Researcher: The target is a STAS/SEC14 domain-containing protein from Hydrogenimonas.

Target sequence: MQIKTSGVFIELTQADGEVYVEFTLVGKLTHEDYETFVPFIESAVKNLPPRSLNILVDMSRFEGWTLEAAWDDFKFGLEIRKDINKMAVVGDKKWEELFTKMAGWLISGKAKFFRSREDARSWLTGR

Starting minibinder: MIPIYLMIYLATNDDGEEVYVAFKVIKDGDKVTGYPYEAKELEDLFDLPQPLSQEQIDEVRPLLN

Predicted structure:
Amino acid sequence: MQIKTSGVFIELTQADGEVYVEFTLVGKLTHEDYETFVPFIESAVKNLPPRSLNILVDMSRFEGWTLEAAWDDFKFGLEIRKDINKMAVVGDKKWEELFTKMAGWLISGKAKFFRSREDARSWLTGR
Amino acid sequence: MIPIYLMIYLATNDDGEEVYVAFKVIKDGDKVTGYPYEAKELEDLFDLPQPLSQEQIDEVRPLLN
């Protein structure tokens, strides 16, 4: 399943009782982006055990959040923190590494920072 | 006691300025209350009261410059 907004492209797949979500972020994320995609993620994990959600977030062309979107992301992260098995963040900036490390302290699963999207995908699928 | 979390974001305010935002969080069961803090430099977020242990601060310190 694919979801496309002005600032985000999302590919959601299911395999072996797990959900895989890849976010490609371009420009700024807005509150409307979160209103669009959050219900689909929530629905995909609703009836699954904890740690059924694997996430890749490609931040290489990402310019950050609006203030409201940052709050939306924070609330959503708290909501799904127990559902996350692996979270891979792709980028090259220090704040992105810091974001990834702090997310790793918040979620039940693991978060890891990558400079290569291929390496991130290998980690998510390889265990 | 109630654990406190910190998450950081790169955000743009209404004036179009890039700011770093941290959400300091108090968690009590299922209830979460967030307190946003803004700074123009990433390291300035760590001048605020923050819930991180010294070990966690040491892990992130290399990323602040």

Modeller: All structures and effects on binding here are computed, and none has been tested experimentally.

Researcher: The first candidate changes the binder's Met7 to Lys and Glu38 to Gln. Met7, on the first strand, lies against the target's Phe74, Phe99, Met102, Ala103 and Leu106, while Glu38 grazes its Leu67. Is it correct that this outperforms the starting design?

Modeller: No, predicted binding is on par, so neither change is kept. Lys7 holds the same contacts and adds a salt bridge to the target's Asp73, and Gln38 still grazes Leu67. The bridge may only offset the cost of putting a charge among hydrophobic residues.

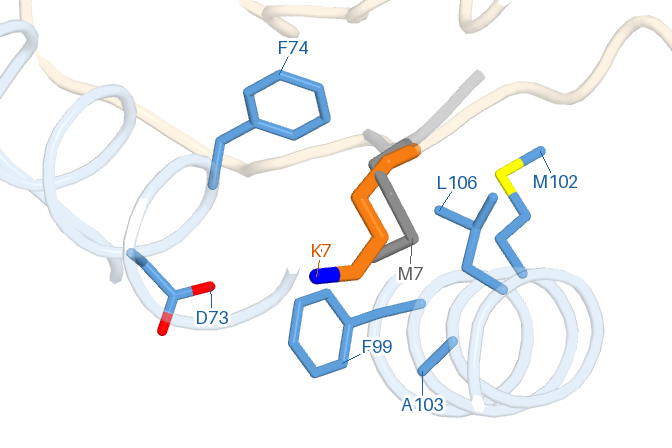
Met7 to Lys near the target's Asp73, Phe74 and Phe99, with the old side chain gray, the new one orange and target residues blue. The close-ups each come from a single predicted structure, whose polar contacts are dashed; only those that persist from model to model count as bonds in the text.

Researcher: How would Met7 to Glu, in that same hydrophobic patch, affect engagement?

Modeller: Predicted engagement is about unchanged, so Met7 stays. Glu7 loses the target's Leu106 but hydrogen-bonds to its Ala103 backbone. Like lysine, it has a flexible stem that may partly stand in for methionine.

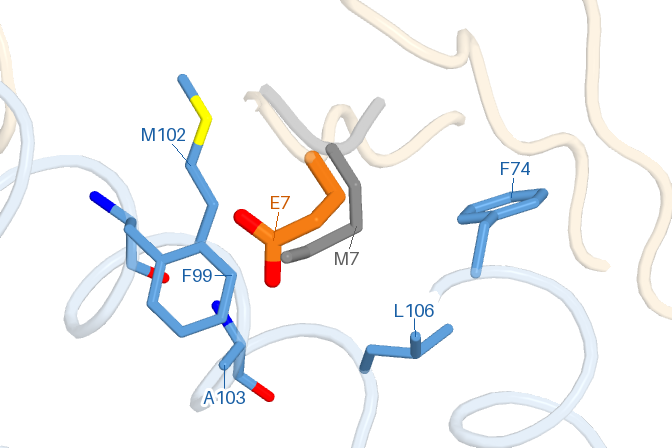
Met7 to Glu beside the target's Phe74, Phe99 and Ala103.

Researcher: Next come Ile8 to Met and Tyr9 to Phe. Ile8 touches the target's Trp95, Leu98, Phe99 and Met102. Tyr9 sits among its Trp65, Ala70, Asp73, Phe74 and Phe99, hydrogen-bonding to Asp73 and the Phe74 backbone. Is this a stronger binder?

Modeller: Yes, it is predicted to be stronger and becomes the working design. Both residues keep their neighbours, though Phe9 gives up the hydrogen bonds. This largely hydrophobic pocket may prefer a plain ring, or flexible Met8 may fit better; the two effects aren't separated.

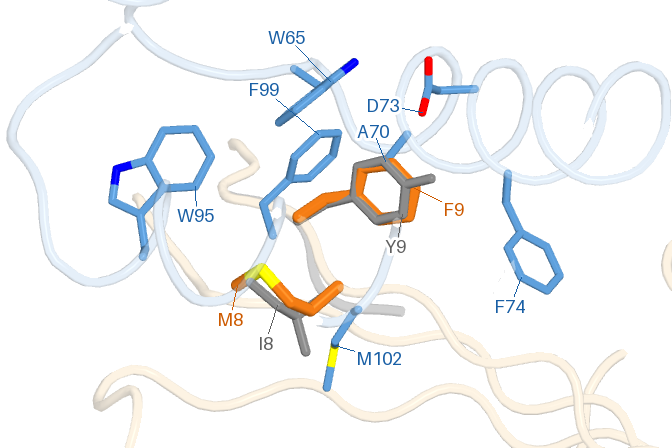
Tyr9 to Phe and Ile8 to Met among the target's Trp65, Asp73, Phe74, Trp95 and Phe99.

Researcher: Weaker or stronger with Glu38 to Gln alone? In the working design, this third-strand residue has no lasting target contact.

Modeller: Stronger, by prediction, and Gln38 is carried forward. It only brushes the target's Leu67, so the contacts don't explain the gain.

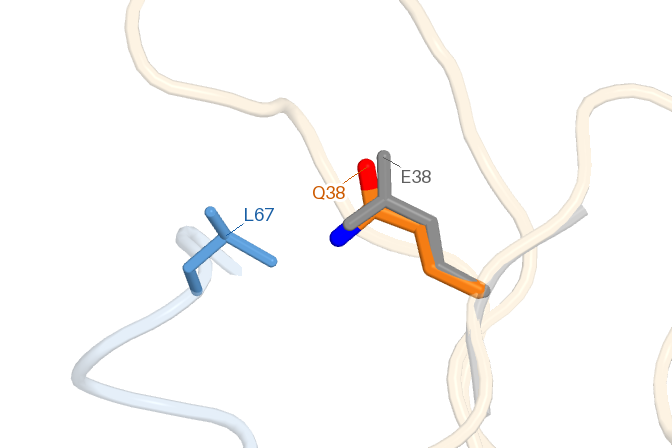
Glu38 to Gln near the target's Leu67.

Researcher: The binder's Phe23, on the second strand, rests against the target's Ala70, Trp71 and Phe74. Would Phe23 to Met outperform the working design?

Modeller: No, it is predicted to do far worse, with no reliable placement on the target. A broad, rigid ring probably supports this aromatic cluster in a way that a flexible chain cannot.

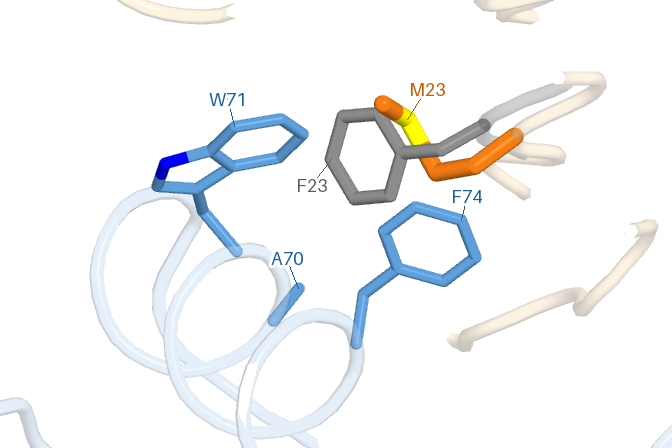
Phe23 to Met with the target's Ala70, Trp71 and Phe74.

Researcher: What do Met7 to Tyr and Met8 to Leu do to engagement? Both methionines touch the target's Phe99 and Met102, with Met7 also reaching Phe74 and Ala103, and Met8 reaching Leu98.

Modeller: They greatly weaken predicted engagement. Tyr7 trades the target's Met102 for Asp73 and Leu106, and Leu8 adds Trp95, but the binder's Phe9 loses the target's Phe99. The ring at position 7 may crowd the pocket, though Leu8 could share the blame.

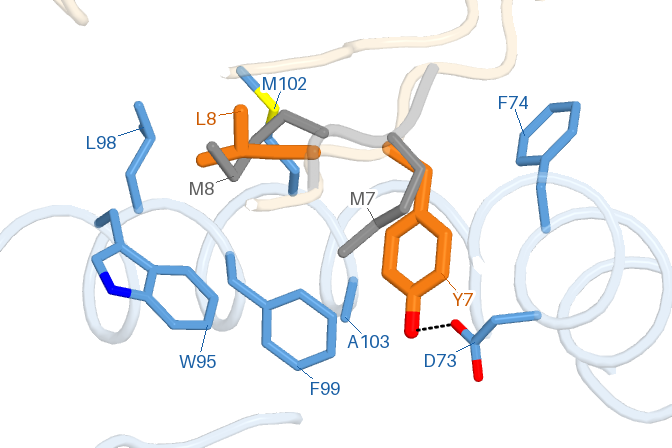
Met7 to Tyr and Met8 to Leu near the target's Phe74, Trp95, Phe99 and Met102.

Researcher: On the binder's helix, Gln56 touches the target's Trp71, and Val60 its Trp71 and Leu78. Do Gln56 to Met and Val60 to Trp make a stronger binder?

Modeller: No, a much weaker one in the prediction. Both new residues meet the target's Trp105, and Trp60 also meets Leu98 and Met102. The helix thus leaves Trp71 and Lys75 for the surface it touched in the starting design, perhaps because the added bulk doesn't fit beside Trp71.

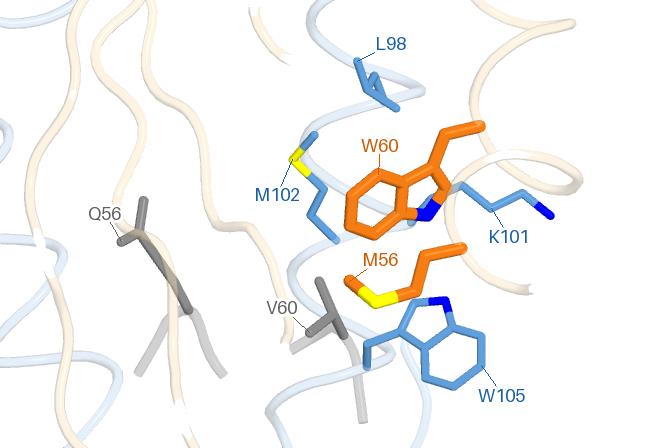
Val60 to Trp and Gln56 to Met near the target's Leu98, Met102 and Trp105, with the old binder laid onto the new pose.

Researcher: Weaker or stronger with Val25 to Met and Leu52 to Val? Val25, on the second strand, contacts the target's Phe74, and Leu52, in a loop, contacts its Trp71.

Modeller: Weaker, as modelled. Met25 additionally reaches the target's Leu106, but Val52 seems too short to hold Trp71. The binder's Thr12 also loses a backbone hydrogen bond to the target's Leu67. Either change could be responsible.

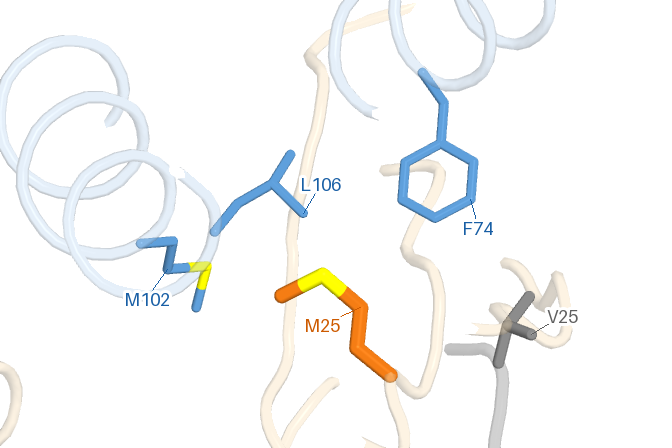
Val25 to Met near the target's Phe74, Met102 and Leu106.

Researcher: The binder's Asn13, on the first strand, lies against the target's Leu67. Is it correct that Asn13 to Asp beats the working design?

Modeller: No, it is predicted to underperform, so Asn13 stays. Asp13 still touches Leu67, and the contacts offer no clear reason for the loss.

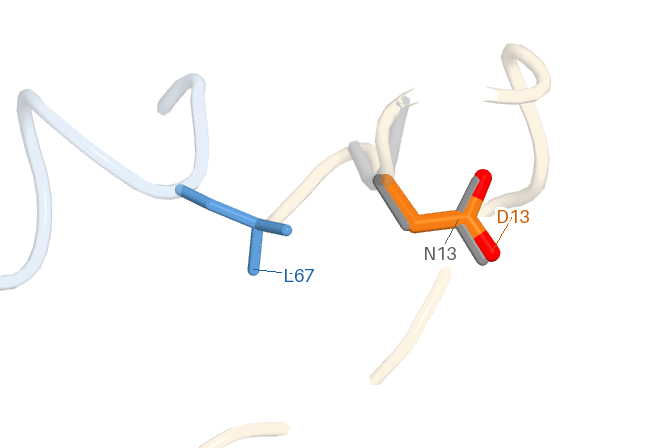
Asn13 to Asp beside the target's Leu67.

Researcher: How would Tyr5 to Phe and Met8 to Pro alter engagement? Tyr5 contacts the target's Leu78, Arg81 and Leu106, and Met8 its Leu98, Phe99 and Met102.

Modeller: Predicted engagement falls sharply and the binder shifts. Phe5 lies by the target's Trp105 and Leu106, and Pro8 loses Met102. Proline lacks a backbone NH and tends to distort strands, making it the likelier culprit, though it isn't tested alone.

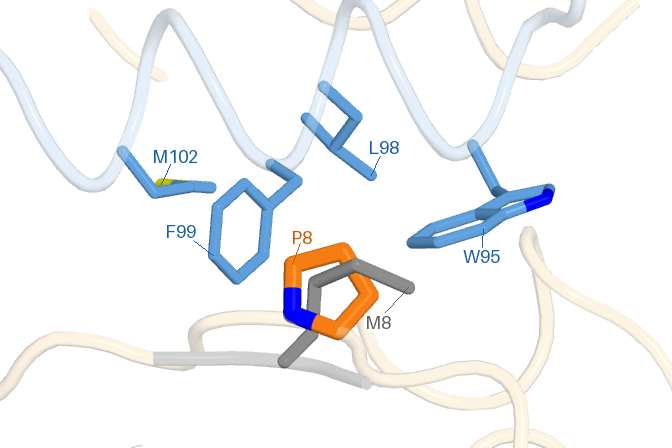
Met8 to Pro near the target's Trp95, Leu98, Phe99 and Met102.

Researcher: Take Tyr5 to Arg, Phe9 to Asn and Leu63 to Ile. Tyr5 is by the target's Leu78 and Arg81, Phe9 fills its Trp65 and Phe74 pocket, and the binder's Leu63 meets its Lys75, Leu78 and Glu79. Is that stronger?

Modeller: No, it is predicted to be far weaker, without a dependable bound arrangement. Asn9 would leave the pocket underfilled, and Arg5 could repel the target's Arg81, but no single change can be blamed.

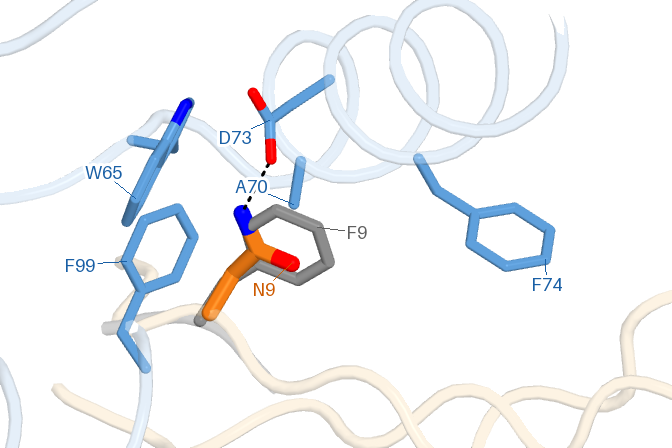
Phe9 to Asn with the target's Trp65, Asp73, Phe74 and Phe99.

Researcher: Weaker or stronger with Phe9 to Leu, Leu10 to Phe and Asn13 to Arg? Next to Phe9 in its pocket, Leu10 touches the target's Trp95 and pairs with its Trp65 backbone, while Asn13 touches its Leu67.

Modeller: Much weaker in the model, and the binder moves. Phe10 and Arg13 retain the old contacts, but Leu9 no longer reaches the target's Phe74 or Phe99. That suggests the pocket needs a full ring, although the other changes may contribute.

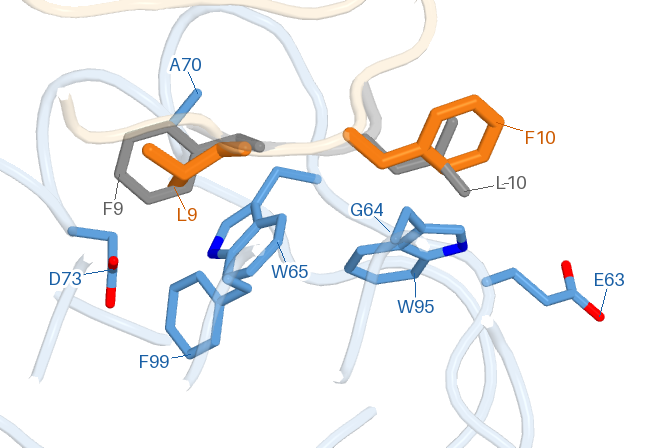
Phe9 to Leu and Leu10 to Phe near the target's Trp65, Trp95 and Phe99.

Researcher: Consider Thr12 to Ile, Glu18 to Lys and Glu59 to Gly. Thr12 hydrogen-bonds to the target's Lys28 and the backbone of its Trp65 and Leu67. Glu18 skims its Glu63, and Glu59 hydrogen-bonds to its Trp71 and forms a salt bridge with its Lys75. Does this outperform the working design?

Modeller: No, predicted binding is far poorer, and the binder is displaced. Ile12 loses the bonds to Lys28 and Leu67, Lys18 still skims Glu63, and Gly59 instead makes a backbone bond to the target's Lys101. Removing polar anchors from both strand and helix is a plausible cause, and glycine may also loosen the helix.

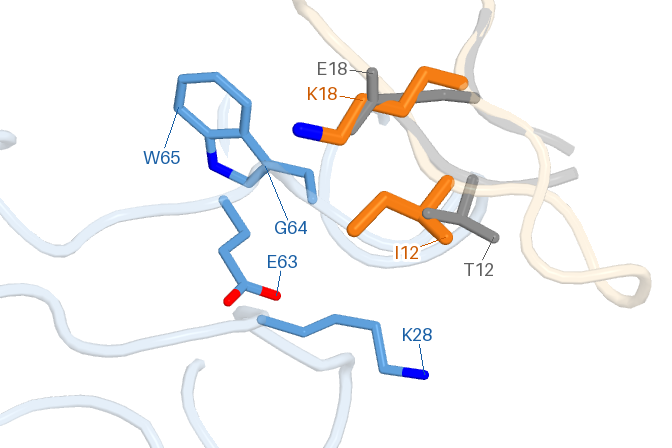
Thr12 to Ile and Glu18 to Lys near the target's Lys28, Glu63 and Trp65.

Researcher: The binder's Tyr20, on the second strand, leans on the target's Trp95. How would Tyr20 to Lys affect engagement?

Modeller: It markedly weakens predicted engagement. Lys20 finds no lasting partner, and the binder's Leu42 loses Trp95 too. The tyrosine ring probably both covers that tryptophan and helps organize the binder around it.

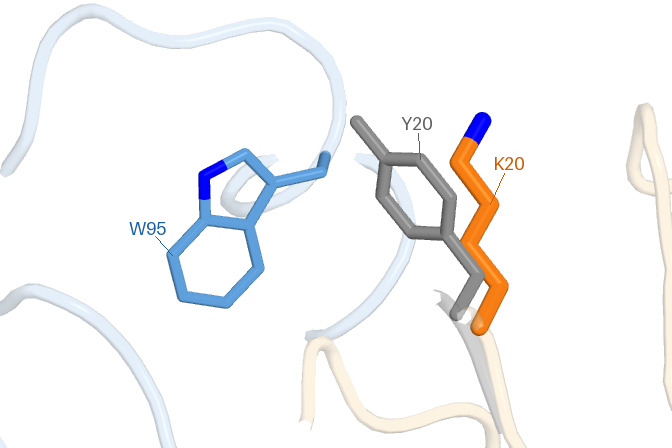
Tyr20 to Lys near the target's Trp95.

Researcher: Do Leu6 to Tyr, Val21 to Ile and Gln56 to Trp give a stronger binder? Leu6 contacts the target's Met102, Val21 lightly touches its Leu67 and Ala70, and Gln56 meets its Trp71.

Modeller: No, it is predicted to be much weaker, and its position on the target is uncertain. Every change adds bulk, so crowding is plausible, but where it would arise is unclear.

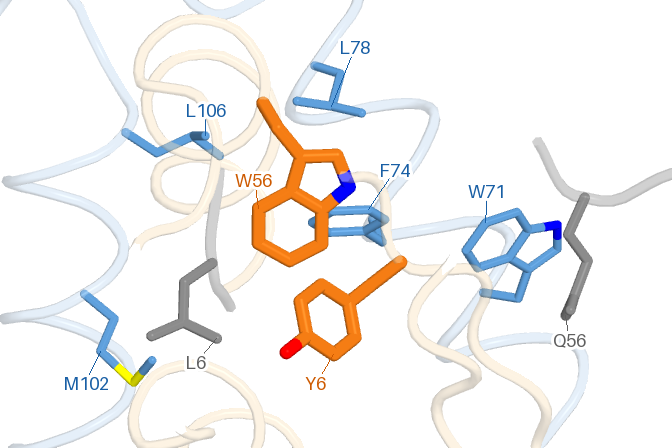
Gln56 to Trp and Leu6 to Tyr near the target's Trp71 and Met102, with the variant laid onto the earlier design's pose.

Researcher: Weaker or stronger with Phe9 to Tyr, in the target's Trp65 and Phe74 pocket, and Leu52 to Arg, where the leucine touches its Trp71?

Modeller: Far weaker, by prediction. Tyr9 regains its hydrogen bonds to the target's Asp73 and Phe74 backbone, but Arg52 has no stable contact. The binder shifts, and its Gln56 and Glu59 lose their hold on Trp71. Losing the leucine may unseat the helix, although the restored hydroxyl could also cost something.

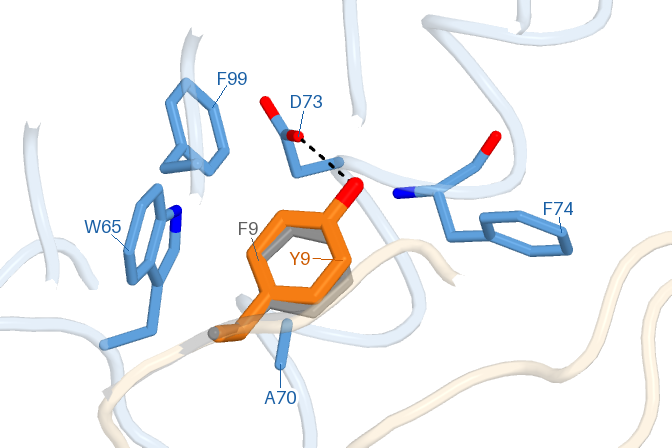
Phe9 to Tyr among the target's Trp65, Asp73, Phe74 and Phe99.

Researcher: Is it correct that Met7 to Val with Leu10 to Ser outperforms the working design? Met7 meets the target's Phe74, Phe99, Met102 and Ala103, and Leu10 its Trp95 and Trp65 backbone.

Modeller: No, it is predicted to fall far short. Val7 gains the target's Leu106 but loses Met102 and Ala103, while Ser10 keeps the same partners. Both side chains are smaller, so they probably bury less hydrophobic surface.

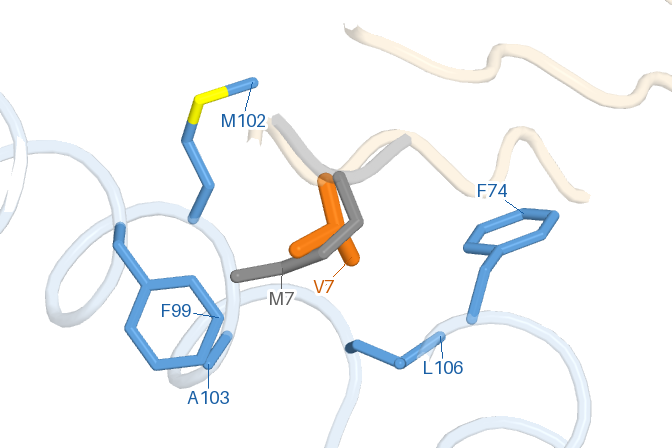
Met7 to Val near the target's Phe74, Phe99, Met102 and Leu106.

Researcher: How would Asn13 to Asp, Pro36 to Glu and Glu43 to Asp affect engagement together? Asn13 touches the target's Leu67, while Pro36, on the third strand, and Glu43, in a loop, have no regular contact.

Modeller: They greatly strengthen predicted engagement, and all enter the working design. Asp13 only grazes the target's Leu67, Asp43 brushes its Lys94, and Glu36 makes no steady contact. The binder's Leu64 gains a backbone hydrogen bond to the target's Arg81, while Thr12 loses its bond to Leu67. These small differences hardly explain the gain. Since Asp13 alone was unfavorable, the benefit presumably comes from the other changes or the combination, perhaps through the binder's own fold.

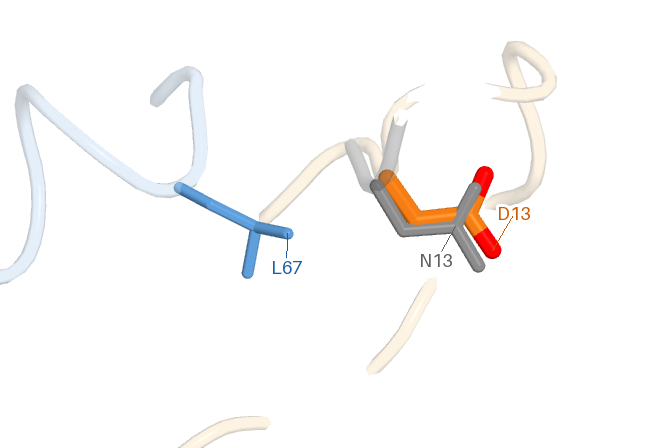
Asn13 to Asp near the target's Leu67.

Researcher: Do Met7 to Trp, Asp13 to Val and Leu63 to Glu make a stronger binder? Met7 fills the target's Phe74 and Phe99 patch, Asp13 grazes its Leu67, and Leu63 lies along its Lys75, Leu78 and Glu79.

Modeller: No, it is predicted to be far weaker, with no trustworthy docking position. Tryptophan may overfill the patch, and the new glutamate could repel the target's Glu79, though neither is tested separately.

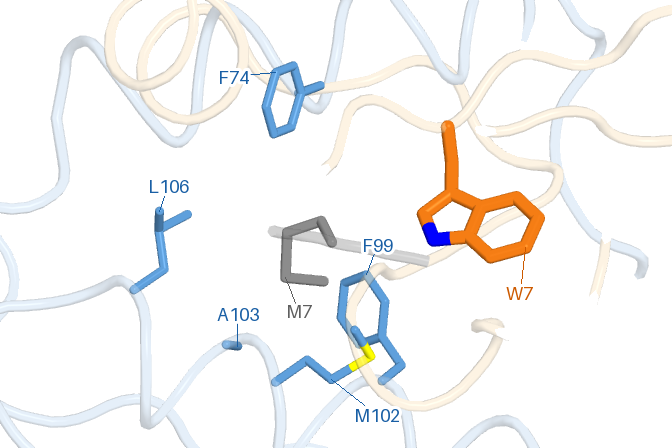
Met7 to Trp near the target's Phe74, Phe99 and Met102, with the variant laid onto the earlier design's pose.

Researcher: Which design is best overall?

Modeller: The one combining Ile8 to Met, Tyr9 to Phe, Asn13 to Asp, Pro36 to Glu, Glu38 to Gln and Glu43 to Asp. It is predicted to bind far better than the start, with a confidently modelled interface.

Final sequence: MIPIYLMMFLATDDDGEEVYVAFKVIKDGDKVTGYEYQAKELDDLFDLPQPLSQEQIDEVRPLLN

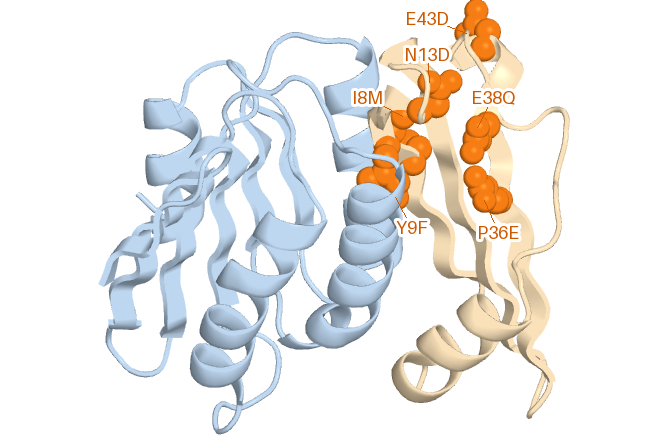
The final complex, with the target pale blue, the binder pale orange and side chains that differ from the start as orange spheres.

Researcher: What does this target want from a binder?

Modeller: The predictions favor a hydrophobic strand laid along the target's Trp65, Phe74, Trp95, Phe99 and Met102. On the binder, that means a long, flexible side chain at 7, methionine at 8, phenylalanine at 9 and leucine at 10. Leu10 and Thr12 pair with the target's Trp65 backbone, and Thr12 also hydrogen-bonds to its Lys28.

The clearest evidence supports the binder's aromatic rings at 20, against the target's Trp95, and at 23, against its Trp71 and Phe74, since replacing either alone is very costly. The favored designs also set Leu52, Gln56, Glu59, Val60 and Leu63 along the target's Trp71, Lys75 and Leu78, with Tyr5 by its Leu78 and Arg81.

The predictions disfavor proline in the first strand, rings or valine at 7, smaller side chains at 9, extra bulk at 56 and 60, and losing Leu52, though all these come from combined changes. An added salt bridge or hydrogen bond need not improve predicted binding, while changes at the edge of the interface can help in ways the contacts don't reveal.